Shaping an antibody against a Microbacteriaceae monooxygenase

A lone proline marks the site, in a loop that follows a helix rich in alanine and threonine. The target is an antibiotic biosynthesis monooxygenase from Microbacteriaceae, possibly one domain of it, and the binder is an antibody Fv. All structures and outcomes here are computed, with no assay behind them.

Target sequence: MIVITGGVAVSPDEVAAISAAAADFAAECRKEAGNIDYRLSWDISEPNRIVLNEAWDDVPSYDLHTTQPHVAAWTTLIAAASLEAPAFTKYTATPYTP

Starting antibody: VH: QVQLQESGPGLVKPSETLSLTCTVSGGSITSKKLRWGWIRQPPGKGLEWIGSINYEGSTLYNPSLKSRVTISVDTSKNQFSLKMNSMTAADTAVYYCARQQRFEVDKSGNYLYFAFDYWGQGTLVTVSS VL: QSALTQPPSVSGAPGQRVAISCTGSSANGNLVPLHHWYQQLPRTAPKLLIYGNDKRPSGVPDRFSGSQSGTSASLVITGLQPEDEADYFCQSLYFDTFAIVFGTGTKVTVL

A model of the two together, with the target as the first chain:
Amino acid sequence: MIVITGGVAVSPDEVAAISAAAADFAAECRKEAGNIDYRLSWDISEPNRIVLNEAWDDVPSYDLHTTQPHVAAWTTLIAAASLEAPAFTKYTATPYTP
Amino acid sequence: QVQLQESGPGLVKPSETLSLTCTVSGGSITSKKLRWGWIRQPPGKGLEWIGSINYEGSTLYNPSLKSRVTISVDTSKNQFSLKMNSMTAADTAVYYCARQQRFEVDKSGNYLYFAFDYWGQGTLVTVSS
Amino acid sequence: QSALTQPPSVSGAPGQRVAISCTGSSANGNLVPLHHWYQQLPRTAPKLLIYGNDKRPSGVPDRFSGSQSGTSASLVITGLQPEDEADYFCQSLYFDTFAIVFGTGTKVTVL
Repeated sequence: MIVITGGVAVSPDEVAAISAAAADFAAECRKEAGNIDYRLSWDISEPNRIVLNEAWDDVPSYDLHTTQPHVAAWTTLIAAASLEAPAFTKYTATPYTP
Repeated sequence: QVQLQESGPGLVKPSETLSLTCTVSGGSITSKKLRWGWIRQPPGKGLEWIGSINYEGSTLYNPSLKSRVTISVDTSKNQFSLKMNSMTAADTAVYYCARQQRFEVDKSGNYLYFAFDYWGQGTLVTVSS
Repeated sequence: QSALTQPPSVSGAPGQRVAISCTGSSANGNLVPLHHWYQQLPRTAPKLLIYGNDKRPSGVPDRFSGSQSGTSASLVITGLQPEDEADYFCQSLYFDTFAIVFGTGTKVTVL
């Protein structure tokens, strides 16, 4: 299982446009083969910081995701709006079960 | 017509700091729709992005170079600049400045995201003892 | 080493079709499927040739076309002309750093 967490600060002027597109983009990602979950949020303490949490079955499923046209459209919007390099951490993970 | 021109020394000694300036003419550096980039090309080799800056001073850097690169902007002079510390022979290259589209949309509604649409002529920087 | 691999060279006679691939590694998985292309004539700066995978800037002839599938892209030149002899570079960006990456470059030789 691949888990990605992180986020990036964006121009405050772009928050409304990003919010308008975010729900549909996340929903499209959750339809992809091998997606476990895909969530976008605004940080409560930093309202222009978009936070990403995603989980995928395996590396091939994640790699296929990066090739999707909706990913290109979304990433270009976020990268264009960004004020800094994003900070993402990728994990190989196994669900914790007692 | 927007034009970009690199200026700075053509020769830098090993371990010293490269300092280059790009002067923008025929247009203003101040636009929310643009970033201003530095790209280099070692002789006979490919292009390497160094970093980009907007007129407000927000930067993105190539992670492999970030520890020794600083890009800055001077809106009063319509210029942006590159400093690169700890130069070695591997840093010998032609250095280009370029205009990078951020939010520009063509007439058909297609985004030019991150495309470099105007380039300076380039300046050769040789690192030699 | 670039994550975008191009053939070092391709060649064709005037009037022929040549294709240049730009291939991202699936092992790197981090490239956005958004490609631009640049033409670099000998001893000149690069010039934007194709943006947004398949769109031509004003002044670029329609014999240049681009396409994209996944992290891979292709530039096709039809009706090859002597003035098309140049180096060609693709460009993408990393999803997780927003870093710009250029392809390894392809020299087009007109025979």

Numbering runs sequentially along each chain. Antibody residues are marked heavy or light, and all others belong to the target. Each trial is made from, and compared with, the parent sequence, meaning the best design so far.

Do light Leu93 to Phe and light Phe98 to Tyr together help, hurt or make no difference? They hurt predicted binding. In CDR-L3, light Leu93 only grazes Ala79, whereas Phe rests on Thr75 and Thr76. Light Tyr98 keeps Ile78, Ala79, Ser82 and Pro86 but trades Val8 for Thr75. Heavy-chain hydrogen bonds to Ser11 and the Ser82 side chain vanish, so the added bulk may shift the fit.

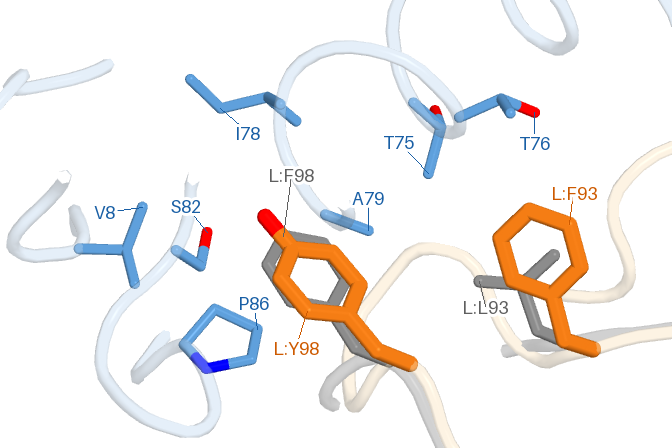
Light Leu93 to Phe and Phe98 to Tyr near Thr75, Ala79 and Pro86, with old side chains gray, new ones orange and target residues blue. Dashes in these pictures mark polar contacts in a single prediction; the text goes by what most predictions agree on, which may be fewer bonds.

Consider heavy Leu60 to Thr. Does it raise, lower or preserve binding? It lowers predicted binding sharply. This CDR-H2 leucine lies against Glu84 and Ala85, and with Thr no reliable complex emerges. The shorter, more polar side chain may cover this loop poorly.

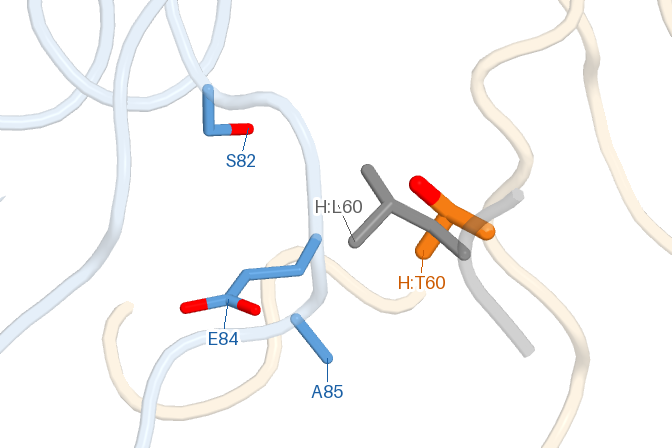
Heavy Leu60 to Thr beside Ser82, Glu84 and Ala85.

Is the heavy Tyr113 to Ile variant worse at binding than the parent sequence? Yes, it is predicted to be worse. The CDR-H3 ring spans Thr76 and Ala80, while Ile reaches only Thr76. Heavy Arg102 gains a salt bridge to Glu14 but loses its hydrogen bonds to Ser11 and Ala80. A broad ring seems to suit this shallow surface.

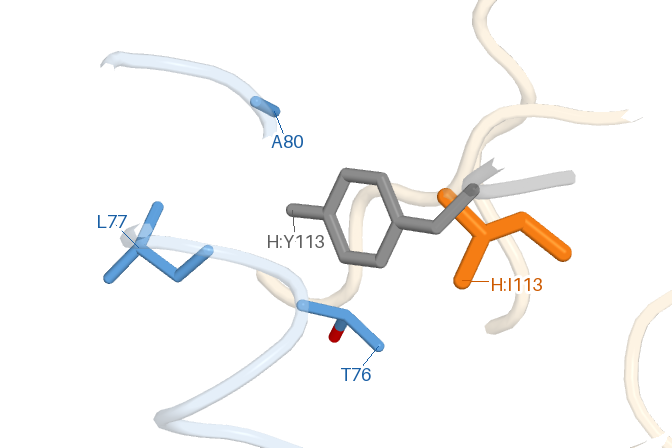
Heavy Tyr113 to Ile near Thr76, Leu77 and Ala80.

Does pairing heavy Arg35 to Tyr with light Pro33 to Thr make the association less stable? Yes, far less stable in the model, which cannot place the antibody with confidence. Heavy Arg35, in CDR-H1, hydrogen-bonds to the backbone of Ala79, Ala80 and Ser82, and light Pro33, in CDR-L1, touches Thr67 and Ala72. Arginine suits the exposed carbonyls at a helix end in a way Tyr cannot copy, though either substitution could be responsible.

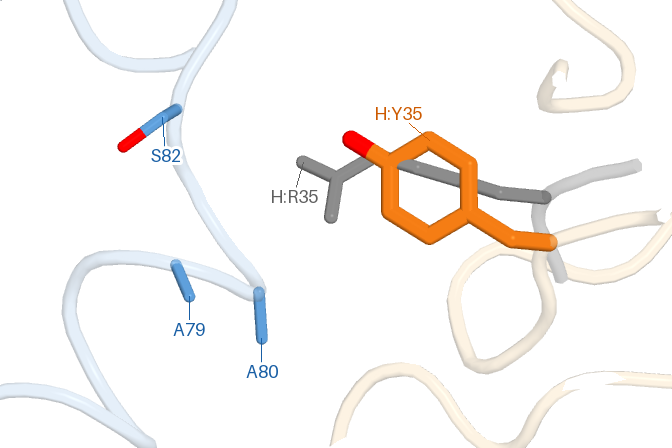
Heavy Arg35 to Tyr beside Ala79, Ala80 and Ser82.

Would heavy Phe103 to Leu with light Phe98 to Glu count as affinity maturation? No, predicted affinity erodes severely, and no dependable pose remains. Heavy Phe103, in CDR-H3, covers Glu14, Ala80 and Ala81, while light Phe98 sits among Val8, Ile78, Ala79, Ser82 and Pro86. A charge in that largely nonpolar patch is probably costly, but both rings go at once.

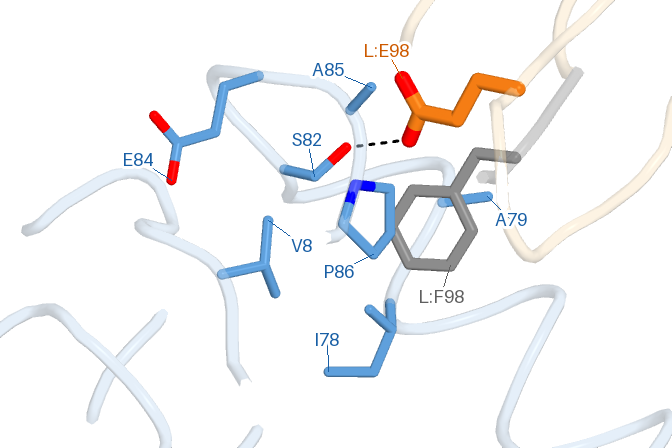
Light Phe98 to Glu among Val8, Ile78, Ala79 and Pro86.

Is the variant with light Leu31 to Asn and light Thr97 to Phe predicted to bind more strongly? No, it appears to bind much more weakly. Light Leu31 skims Thr66, and Asn finds no lasting partner. At light position 97, Thr and Phe alike just brush Ala85 and Pro86. Such faint contacts do not explain the large drop.

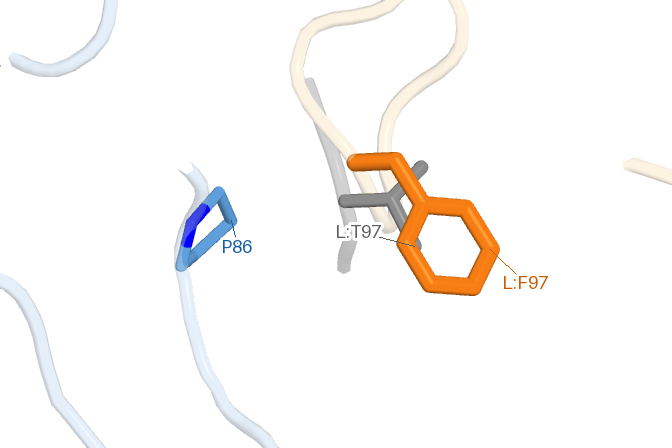
Light Thr97 to Phe next to Pro86.

How does light Asp96 to Tyr rate: helpful, harmful or neutral? It is predicted to be neutral, so the parent sequence stays. A CDR-L3 salt bridge to Lys90 gives way to a hydrogen bond with Tyr62 and packing against Tyr62, Phe88 and Lys90. The exchange seems roughly even.

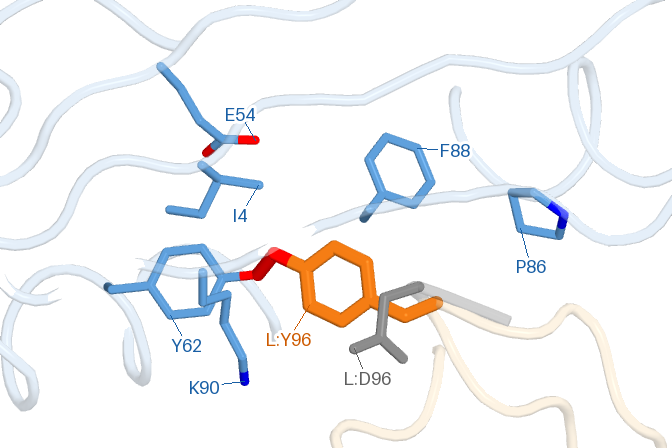
Light Asp96 to Tyr near Tyr62, Phe88 and Lys90.

Take heavy Tyr55 to Arg with heavy Glu56 to Asp. Does binding rise, fall or hold? It rises in the prediction, and both substitutions enter the parent sequence. Neither original CDR-H2 residue holds a steady contact. Now heavy Arg55 forms a salt bridge with Asp13, heavy Asp56 grazes Leu83, and heavy Asn54 hydrogen-bonds to the Ser82 backbone. The charge pairing is a plausible cause, though it is not tested alone.

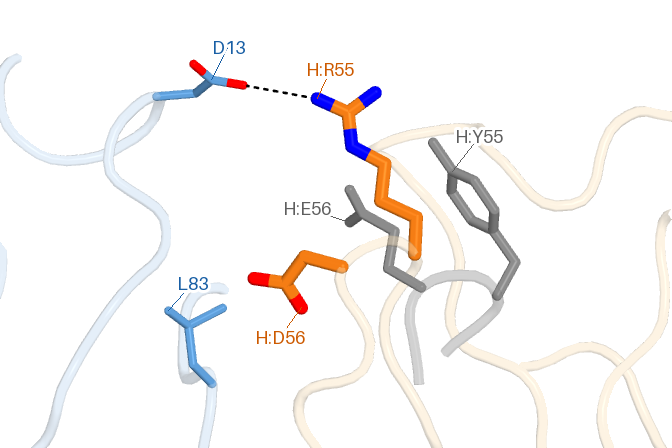
Heavy Tyr55 to Arg and Glu56 to Asp with Asp13 and Leu83.

Does the variant with heavy Arg102 to Ile and heavy Asn110 to Tyr bind worse than the parent sequence? Yes, modelled binding is worse. In CDR-H3, heavy Arg102 hydrogen-bonds to Ser11 and the backbone of Ala80 and Ala81, whereas Ile can only lean on Ala80. Heavy Tyr110 brushes Ala73, where Asn had no stable contact. The lost hydrogen bonds are the likelier cause, but the pair leaves this unproven.

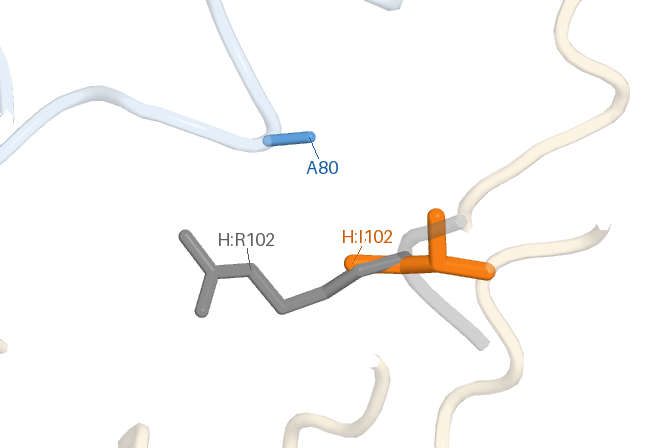
Heavy Arg102 to Ile beside Ala80, with the old binder laid onto the new pose.

Does heavy Leu112 to Val loosen the association? No, computed stability is about the same, and the substitution is not kept. This CDR-H3 leucine has no regular partner. Val touches Leu77 and Ala80, and its backbone hydrogen-bonds to Thr76, but heavy Arg102 lets go of Ser11, perhaps cancelling the gain.

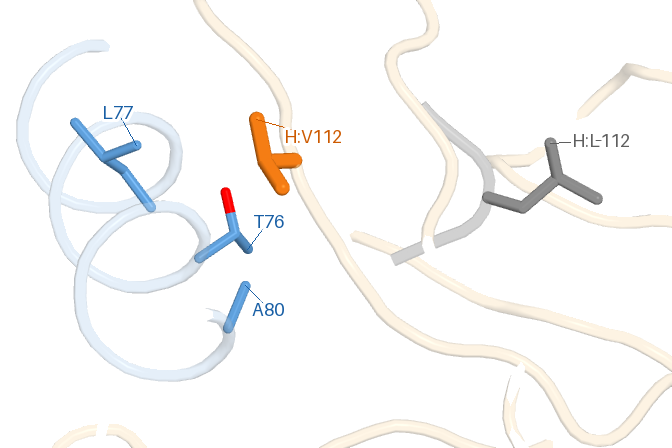
Heavy Leu112 to Val near Thr76, Leu77 and Ala80, with the old binder laid onto the new pose.

Would heavy Leu60 to Asn mature affinity? No, predicted affinity falls steeply. Contact moves from Glu84 to Ala85, and the bond from heavy Asn54 to Ser82 disappears. Asn resembles Leu in shape but is polar, which suggests that nonpolar character matters here.

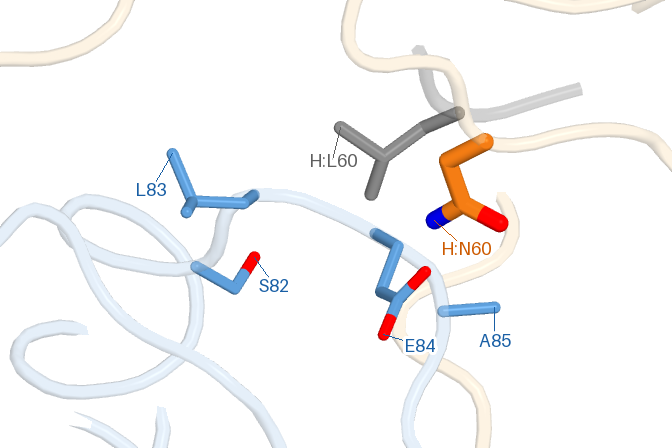
Heavy Leu60 to Asn along the loop from Ser82 to Ala85.

Is the heavy Leu60 to Ala variant expected to bind more strongly? No, it appears far weaker, and its placement is uncertain. Ala is nonpolar but probably too short to reach Glu84 as Leu does, so size seems to count too.

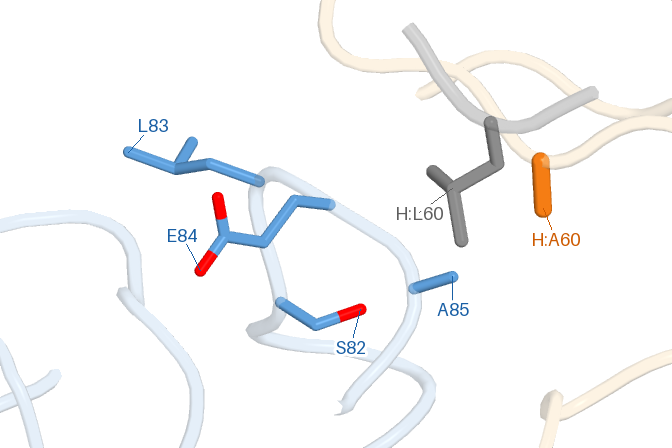
Heavy Leu60 to Ala along the loop from Ser82 to Ala85.

Do heavy Leu60 to Pro and light Leu34 to Ile help, hurt or change nothing? They hurt predicted binding badly, leaving no trustworthy pose. Heavy Leu60 rests on Glu84, while light Leu34, in CDR-L1, only skims Thr76. Pro lacks leucine's reach and constrains the backbone. The earlier results at that position make it the main suspect, without clearing the light-chain substitution.

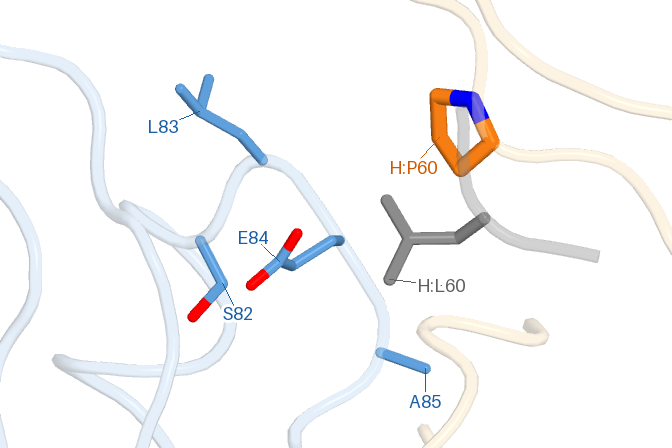
Heavy Leu60 to Pro along the loop from Ser82 to Ala85.

Consider heavy Phe103 to Trp. Is binding raised, lowered or preserved? It is lowered in the model. Phe lies on Glu14, Ala80 and Ala81, but Trp keeps no consistent contact, and hydrogen bonds to Ser11 and Ser82 are lost elsewhere. The larger ring may not fit the same space.

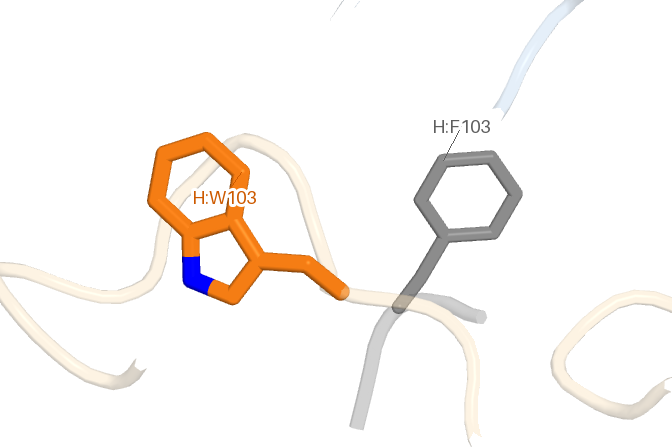
Heavy Phe103 to Trp, with the old binder laid onto the new pose and no target residue close enough to draw.

Is the heavy Phe103 to Glu variant a worse binder than the parent sequence? Yes, the prediction is worse. Glu also fails to settle on the target, and hydrogen bonds from other residues to Ser11, Ala81 and Ser82 go. A carboxylate is a poor match for alanines and may be repelled by Glu14. Together with Trp, this suggests a need for a nonpolar group of the right size.

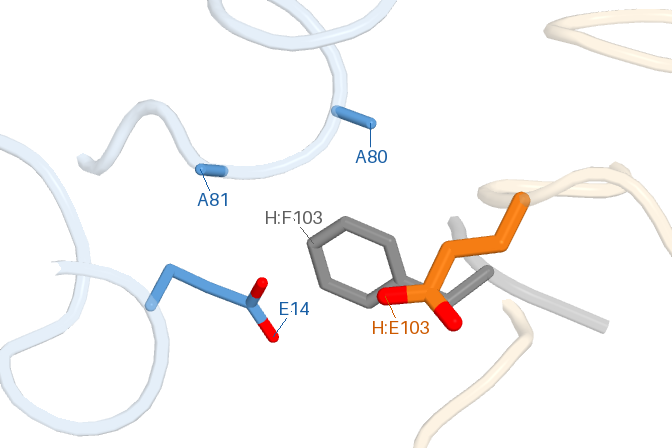
Heavy Phe103 to Glu near Glu14, Ala80 and Ala81.

Does heavy Phe114 to Leu make the association less stable? No, it is predicted to become far more stable, and the substitution joins the parent sequence. At this CDR-H3 position, Leu touches Thr76, Ala79 and Ala80 just as Phe does. Heavy Phe103 now reaches Leu77 and light Pro33 meets Thr67, although hydrogen bonds to the Ser82 side chain and Ala81 backbone are lost. The smaller residue may let its neighbours settle against the helix, but the contacts only partly explain so large a gain.

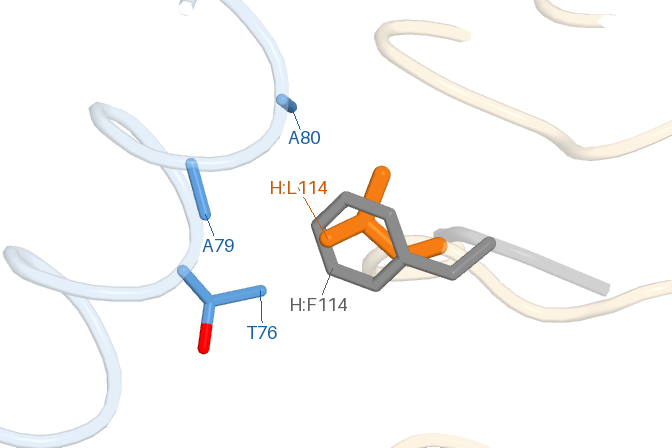
Heavy Phe114 to Leu against Thr76, Ala79 and Ala80.

Would heavy Ser58 to Gly be an affinity-maturing substitution? No, it erodes predicted affinity. This CDR-H2 serine sits against Leu83, while Gly merely brushes Ser82 and Leu83. New hydrogen bonds form to Ser11 and Leu83, but others to Ser82 and Ala80 are lost, and heavy Asp56 approaches the like-charged Asp13. Glycine's flexibility may let the loop slip.

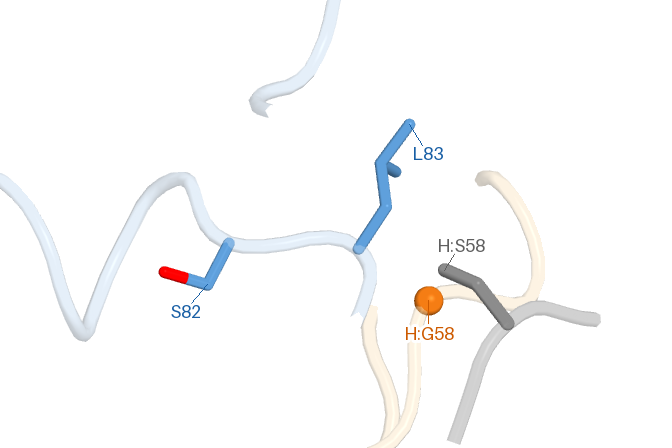
Heavy Ser58 to Gly beside Ser82 and Leu83.

The best design overall carries heavy Tyr55 to Arg, heavy Glu56 to Asp and heavy Phe114 to Leu. It is predicted to bind far better than the starting antibody, with a confidently modelled interface.

Final antibody: VH: QVQLQESGPGLVKPSETLSLTCTVSGGSITSKKLRWGWIRQPPGKGLEWIGSINRDGSTLYNPSLKSRVTISVDTSKNQFSLKMNSMTAADTAVYYCARQQRFEVDKSGNYLYLAFDYWGQGTLVTVSS VL: QSALTQPPSVSGAPGQRVAISCTGSSANGNLVPLHHWYQQLPRTAPKLLIYGNDKRPSGVPDRFSGSQSGTSASLVITGLQPEDEADYFCQSLYFDTFAIVFGTGTKVTVL

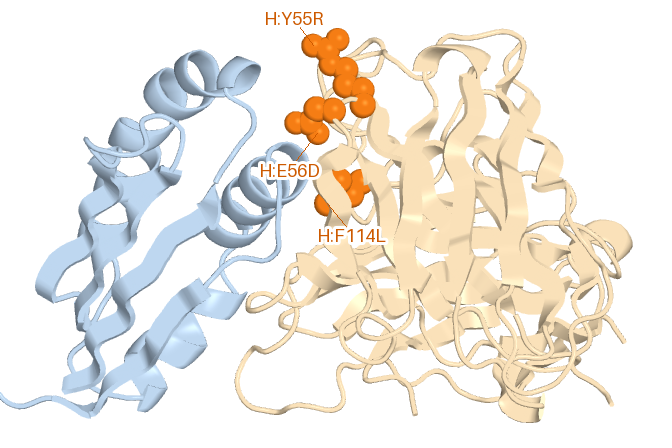
The whole final complex, with the target pale blue, the binder pale orange and side chains that differ from the start as orange spheres.

What does this target want from a binder? The predictions favor close, mostly nonpolar cover for the helix around Thr76, Ala79 and Ala80: Leu over Phe at heavy 114, Phe at heavy 103 and Tyr at heavy 113. Along the following loop, they favor Ser at heavy 58 and especially Leu at heavy 60. On evidence from paired substitutions only, they also favor Phe at light 98 beside Pro86, Arg at heavy 35 and 102 to bond with the backbone at the helix end, and Arg at heavy 55 facing Asp13.

The predictions disfavor small or polar residues at heavy 60, Trp or Glu at heavy 103, and Gly at heavy 58. Light 96 and heavy 112 tolerate the substitutions tried, but their new contacts bring no predicted gain.